Interviewer: How does a minibinder grip a site where backbone groups need hydrogen bonds, greasy side chains need cover, and charged residues lie in between? The target is a DUF2141 domain-containing protein from Actinoplanes.

Target sequence: MRTSITATLGVTTALLGGVLTATPAEAATTTLRAKIQVCAHGNYTAYAKVVTSTGSAIKLTQVPQGQCWTDSILIDSGAYKVWLFGLYNVSHKGFNVNPYGNQALTNGGATTDPPAFSFEALGTTTSPTFSVRVIK

Starting binder, 86 residues: MKFTFSLIVKKDGDVYLRITSEDGDEVEFFLFSKDDKFSKDDKVKIFRYKLYGVEFIIVVKGNKAKVYQKIGDKKPKLMMKIEYSQ

This is the structural model for those sequences.
């Protein structure tokens, strides 16, 4: 693998999936079913947030310790991001399960059958960790 | 120095890991092809990337990958486990 010196910076406008959905009379968007499982296998309640390609944030179901839950939400087409959070057991304040930065960016690009993601929240509120499974 | 780990699933189903520093440095590693057939005999692939005194070690075997962070002579710390399923 090489460094990305070559300007994949050209983040190309070829990712304009919206071109197919932009109509003069009314903006039609392609809806996408994002399936996201969260398993709260740490000592805390966990949940995911989905940030859509337009920047909207969607807070998914809070999953109690010891349980798994799969949310299926309709979003606009395009790439979306998923962040995994936990709740502190006493204060119930949220915390990012990845204490070192933002979590995985999911960019399916698919307009009809995007990949599913399963996040496992692990560890403790003071030492959280996680794993992610990509289901094609 | 803070780093962001991004799991990028391309349209064709190929999966990459992107590591980004807060100063904008960026590297991508190809982890899995959508067409890969996974077996227990698959060789282990190890990628190493060092930036700002931090070394990232990405270990890929079959449909699984692990990402470690190593600072100096300390033991590597597991940051993320990734599994690709059909």
């Amino acid at each position: 693998m090489r460094t990305s010196i070559t300007a994949t910076l050209g983040v190309t406008t070829a990712l304009l999936g919206g071109v197919l959905t932009a109509t003069p009379a009314e903006a039609a968007t392609t809806t996408l079913r994002a399936k996201i499982q969260v398993c709260a296998h740490g000592n805390y309640t966990a949940y995911a947030k989905v940030v859509t390609s337009t920047g909207s944030a969607i807070k998914l179901t809070q999953v109690p310790q010891g349980q798994c839950w799969t949310d299926s939400i309709l979003i606009d087409s395009g790439a979306y991001k998923v962040w995994l959070f936990g709740l502190y057991n006493v204060s119930h304040k949220g915390f990012n399960v990845n204490p070192y930065g933002n979590q995985a960016l999911t960019n399916g690009g698919a307009t009809t059958d995007p990949p599913a993601f399963s996040f496992e929240a692990l560890g403790t509120t003071t030492s959280p960790t996680f794993s992610v499974r990509v289901i094609k | 120095m803070k780093f962001t780990f991004s799991l990028i699933v391309k349209k064709d189903g190929d999966v990459y890991l992107r590591i980004t520093s807060e100063d904008g440095d960026e590297v991508e590693f190809f982890l899995f092809s959508k067409d890969d057939k996974f077996s227990k005999d698959d060789k282990v692939k190890i990628f190493r990337y060092k930036l700002y005194g931090v070394e990232f070690i990405i270990v890929v075997k079959g449909n699984k990958a692990k990402v470690y962070q190593k600072i100096g002579d300390k033991k590597p710390k597991l940051m993320m486990k990734i599994e690709y399923s059909q």

Designer: It begins with two strands. Binder strand 1 hydrogen-bonds to the backbone of target Ala104, while strand 7 pairs with the target's Val132 to Lys136 stretch. All structures and binding effects here are predictions from modelled interfaces, not measurements.

Interviewer: The first trial mutates the binder with p.Lys10His and p.Tyr84Lys. What happens?

Designer: Predicted affinity is lower, so the starting design remains the running best. Binder Lys10 only grazes target Gly108, whereas Tyr84, on strand 7, rests against target Val134 and Lys136. Losing that ring may be the cost, but the variant has no reliable pose to check.

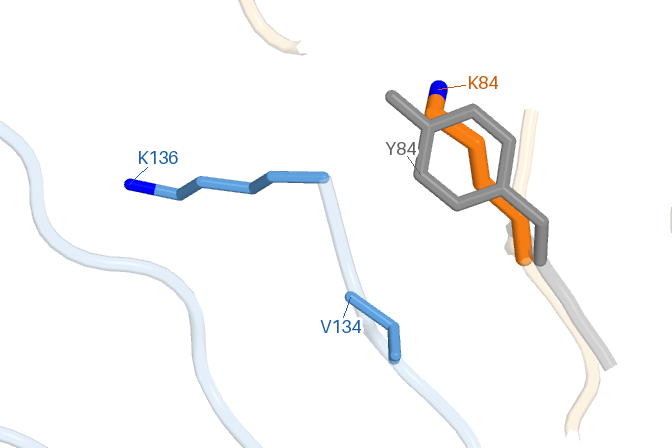
The p.Tyr84Lys site beside Val134 and Lys136, with the old side chain gray, the new one orange and target residues blue. Here and below, any dashes link polar atoms that lie close in one sampled model; the discussion ignores those that don't recur across predictions.

Interviewer: What about p.Phe5Arg with p.Val9Gln, both on strand 1?

Designer: The predicted effect is strongly negative. Binder Phe5 supplies the backbone bond to target Ala104, and Val9 sits against target Pro115 and Phe117. The variant cannot be placed with confidence. Polar glutamine plausibly suits that greasy patch poorly, though arginine could also be responsible.

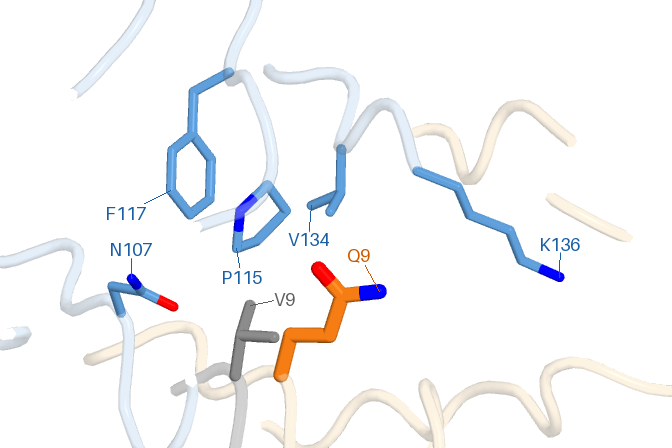
The p.Val9Gln site with target Pro115, Phe117 and Val134.

Interviewer: And p.Ile8Val with p.Ser85Ala?

Designer: Predicted affinity is about the same, and neither is kept. Binder Ile8 has no stable contact, and valine just brushes target Leu105. Binder Ala85 retains serine's backbone bond to target Val134, but loses the one to Lys136 and the packing against Arg133 and Ile135. This end of strand 7 seems tolerant.

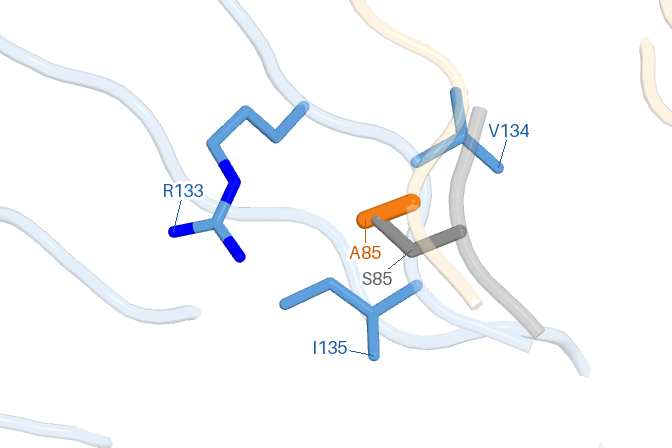
The p.Ser85Ala site with target Arg133, Val134 and Ile135.

Interviewer: How does p.Val9Ala fare alongside p.Phe47Lys?

Designer: That design is predicted to bind more weakly, and its pose is uncertain. Alanine may be too short to cover target Pro115 and Phe117 as valine does. Binder Phe47, on strand 4, makes no lasting target contact, so lysine there might instead disturb the binder's fold.

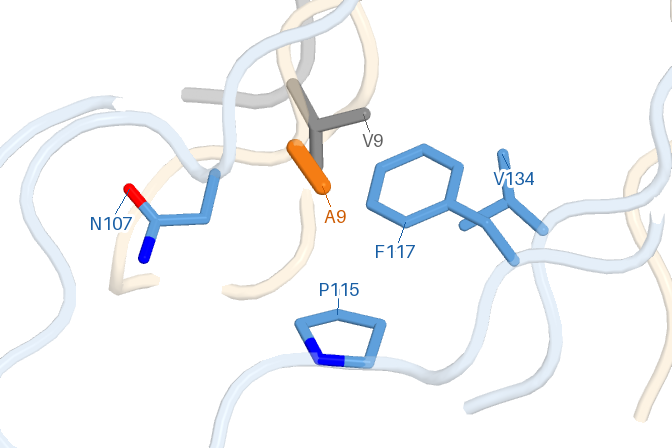
The p.Val9Ala site with target Pro115, Phe117 and Val134.

Interviewer: What comes of p.Thr4Glu and p.Lys11Glu?

Designer: The predicted effect is positive, and both enter the running best. On strand 1, Thr4 hardly reaches target Asn102, but Glu4 meets target Ala104 and forms a salt bridge with target Lys81. In the binder's loop, position 11 trades packing against target Gly109 for a faint touch on Ser4. Binder Leu7 also gains target Phe117. The charge pair is an appealing explanation, though neither mutation is tested alone.

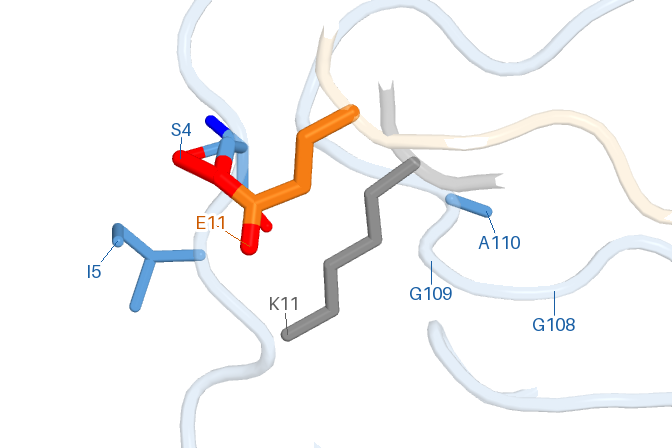
The p.Lys11Glu site with target Ser4, Gly108 and Gly109.

Interviewer: Next, p.Glu11Gln with p.Glu83Lys?

Designer: Predicted affinity is far lower, with no dependable pose. Binder Glu11 only skims target Ser4, but Glu83 on strand 7 bonds to the backbone of target Val132 and Val134 and lies against Arg133. Lysine would put a positive charge beside that arginine, which is probably unfavorable.

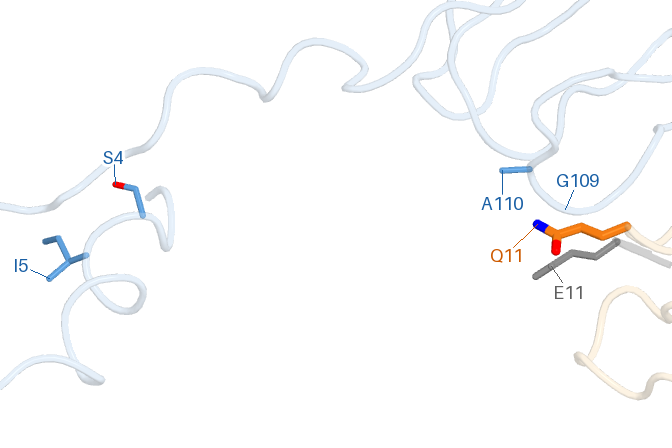
The p.Glu11Gln site with target Ser4, Ile5, Gly109 and Ala110.

Interviewer: What do p.Phe3Gln and p.Leu7Ser do on strand 1?

Designer: The variant is predicted to bind much more weakly. Binder Phe3 has no consistent contact, while Leu7 nestles against target Phe117 and Val132. Small, polar serine would presumably leave them poorly covered, although no trustworthy pose emerges.

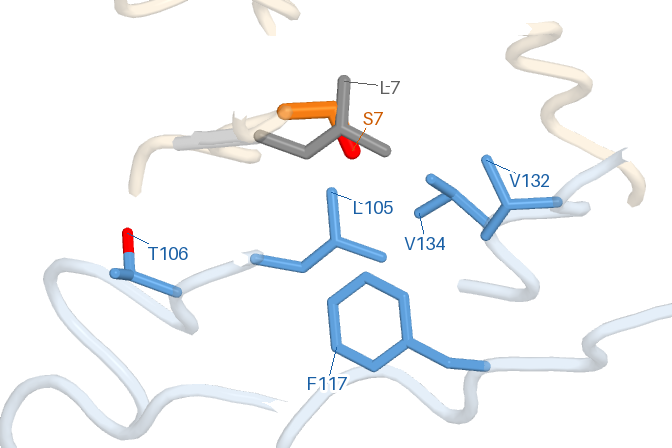
The p.Leu7Ser variant laid onto the earlier design's pose, with target Leu105, Phe117 and Val132.

Interviewer: And p.Val15Ala with p.Met80Tyr?

Designer: The predicted effect is negative, and large. On strand 2, position 15 loses its slight touch on target Val134. Binder Tyr80 keeps methionine's contact with target Phe130 and adds Gln103. Elsewhere, binder Leu7 and Val9 gain target Val134, but Leu7 loses target Phe117 and binder Ile82 loses target Val132. The rigid ring or the smaller alanine may unsettle the hydrophobic packing.

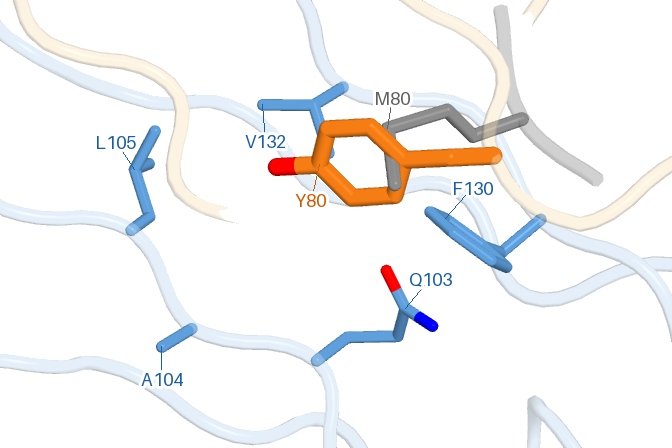
The p.Met80Tyr site with target Gln103, Phe130 and Val132.

Interviewer: How about p.Lys34Met with p.Leu78Val?

Designer: Predicted affinity is much lower. Binder Lys34, in helix 1, has no regular target partner, whereas methionine reaches target Val134 and Lys136. Binder position 78 stays unengaged. The pose shifts, and binder Ser85 loses target Ile135, so the new greasy contact may draw the binder into a poorer fit.

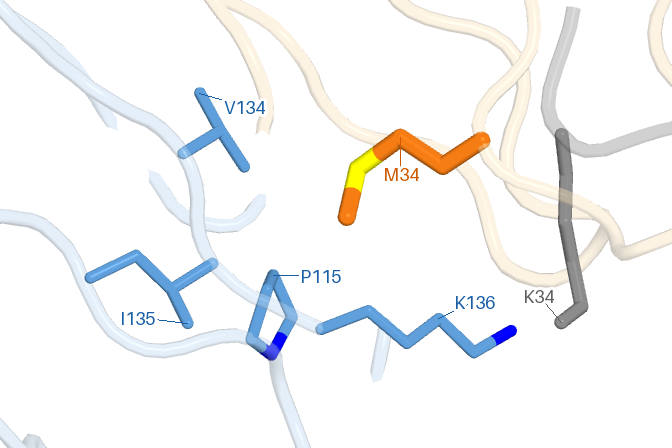
The p.Lys34Met site, with the old binder laid onto the new pose, beside target Val134, Ile135 and Lys136.

Interviewer: What follows from p.Ser6Gly and p.Met79Ile?

Designer: This design is predicted to bind more tightly and becomes the running best. Binder Ser6 leans on target Thr106, while Gly6 instead makes a backbone hydrogen bond with target Ala104. Binder Ile79 lies against target Tyr100, as methionine does. Glycine may let strand 1 settle closer, and branched isoleucine favors strand geometry, but their contributions cannot be separated.

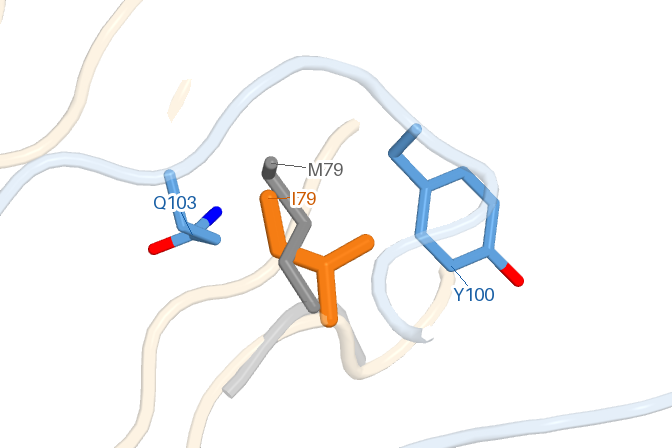
The p.Met79Ile site with target Tyr100 and Gln103.

Interviewer: What if p.Phe3Gln is paired with p.Ile8His?

Designer: The predicted effect is negative. Binder position 3 stays marginal, brushing target Asn102 and now Tyr100. Binder Ile8, which in the running best contacts target Thr106, gives way to a histidine against target Gly108. Both mutations make strand 1 less hydrophobic, but the contacts offer no clear cause.

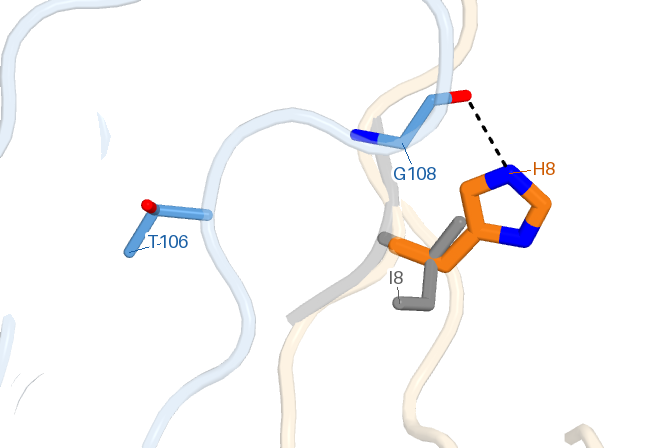
The p.Ile8His site with target Thr106 and Gly108.

Interviewer: And p.Leu78Met with p.Lys81Arg, on strand 7?

Designer: Predicted affinity is essentially unchanged, so the running best stands. Either residue at binder position 78 only grazes target Tyr100. Binder Arg81, like lysine, lies against target Ser131 and bonds to Val132 through its backbone, which a similar side chain should leave undisturbed.

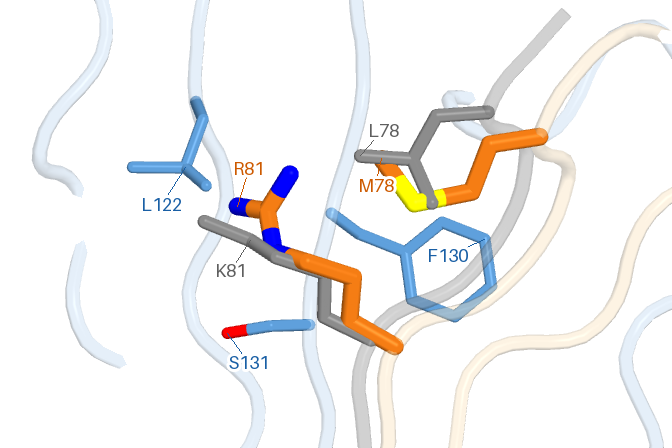
The p.Lys81Arg and p.Leu78Met sites with target Leu122, Phe130 and Ser131.

Interviewer: What happens with p.Gly6Trp and p.Leu7Phe?

Designer: The variant is predicted to bind more weakly. Binder Trp6 contacts target Lys81, Leu105 and Thr106, but lacks glycine's backbone bond to Ala104. Binder Phe7 meets target Leu105, Phe117 and Val132, just as leucine now does, and binder Glu11 gains a hydrogen bond to target Thr111. The added bulk may cost more in backbone fit than it returns.

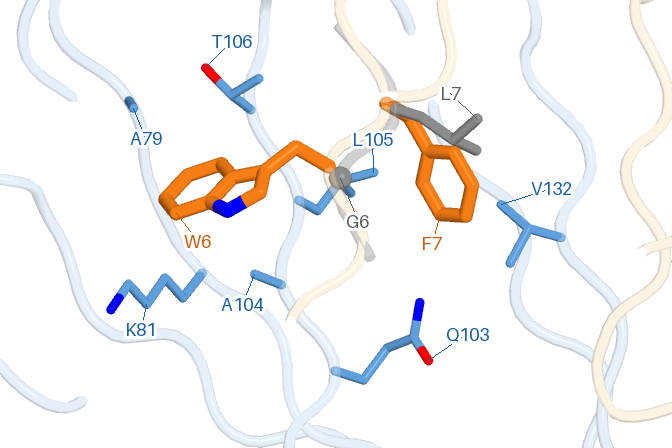
The p.Leu7Phe and p.Gly6Trp sites with target Lys81, Ala104, Leu105, Thr106 and Val132.

Interviewer: How do p.Ile8Val and p.Glu83Lys behave together?

Designer: Their predicted effect is strongly negative. Binder position 8 moves from target Thr106 to Asn107. Binder Lys83 preserves the backbone bonds and still lies against target Arg133. Both designs carrying this lysine fare badly, while the earlier pair containing Val8 is neutral, which suggests charge repulsion without isolating it.

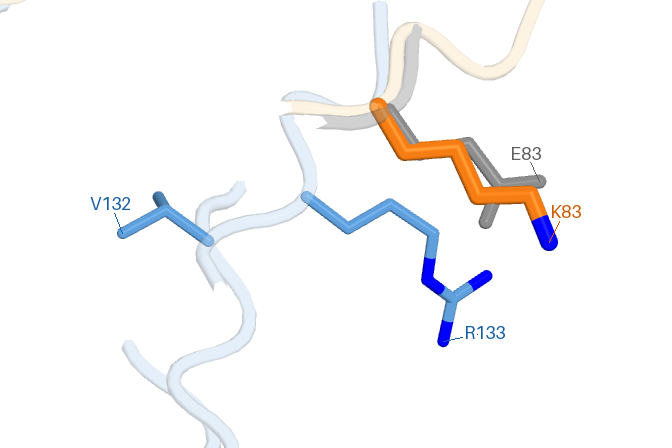
The p.Glu83Lys site with target Val132 and Arg133.

Interviewer: What about p.Arg18Lys with p.Lys34Asp?

Designer: Predicted affinity is higher, and both join the running best. Neither position, on strand 2 and helix 1 respectively, holds a target contact before or after. However, binder Val9 gains target Lys136, and binder Lys37 hydrogen-bonds to that residue's backbone, while binder Ser85 loses target Ile135. The benefit looks indirect, perhaps through an adjustment of the helix.

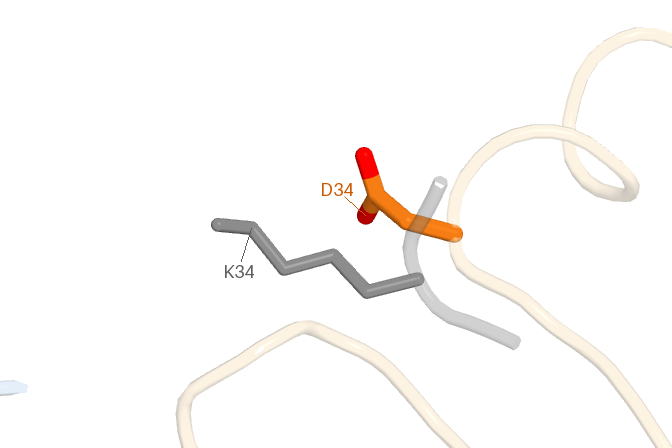
The p.Lys34Asp site, with no target residue near enough to draw.

Interviewer: And p.Lys2Tyr with p.Leu7Asp?

Designer: That design is predicted to bind far more weakly, and no convincing pose appears. Binder Lys2 sits in a loop without a steady partner, but Leu7 covers target Leu105, Phe117 and Val132. Burying aspartate's charge there would probably be costly, in keeping with the serine trial.

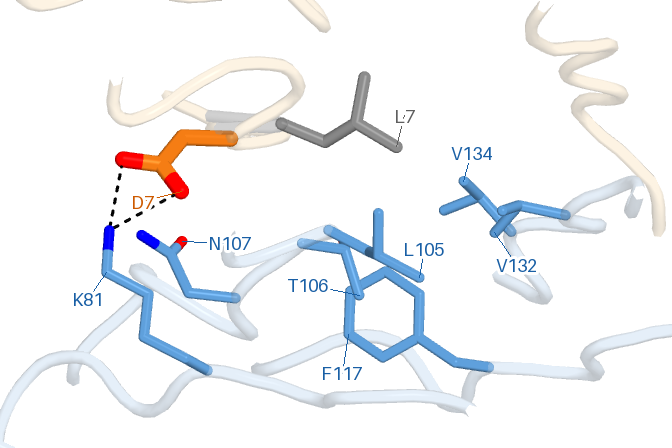
The p.Leu7Asp site with target Leu105, Phe117 and Val132.

Interviewer: Which design is best overall?

Designer: The one carrying p.Thr4Glu, p.Ser6Gly, p.Lys11Glu, p.Arg18Lys, p.Lys34Asp and p.Met79Ile. Its predicted affinity is far higher than the starting design's, and its interface is modelled with confidence.

Its sequence: MKFEFGLIVKEDGDVYLKITSEDGDEVEFFLFSDDDKFSKDDKVKIFRYKLYGVEFIIVVKGNKAKVYQKIGDKKPKLIMKIEYSQ

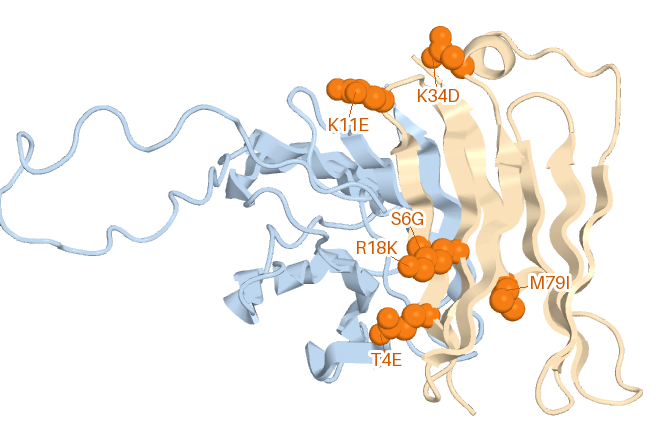
The whole final complex, with the target pale blue, the binder pale orange and side chains that differ from the start as orange spheres.

Interviewer: So what does this target want from a binder?

Designer: The predictions favor backbone pairing on two strands: binder Phe5 with target Ala104 and Leu105, and binder Lys81, Glu83 and Ser85 with target Val132, Val134 and Lys136. Hydrophobic side chains complete the fit. Binder Leu7 and Val9 cover the patch around target Phe117 and Pro115, while binder Ile79, Met80, Ile82 and Tyr84 meet target Tyr100, Phe130, Val132 and Val134, respectively. The favored binder also has glycine at position 6 and acids at 4 and 83, facing target Lys81 and Arg133.

Because the mutations come in pairs, advice on single positions is inference. Still, the predictions argue against polar residues at binder positions 7 and 9, shrinking Val9, lysine at 83 or 84, bulky rings at 6 or 80, and methionine at 34, even where such changes add contacts.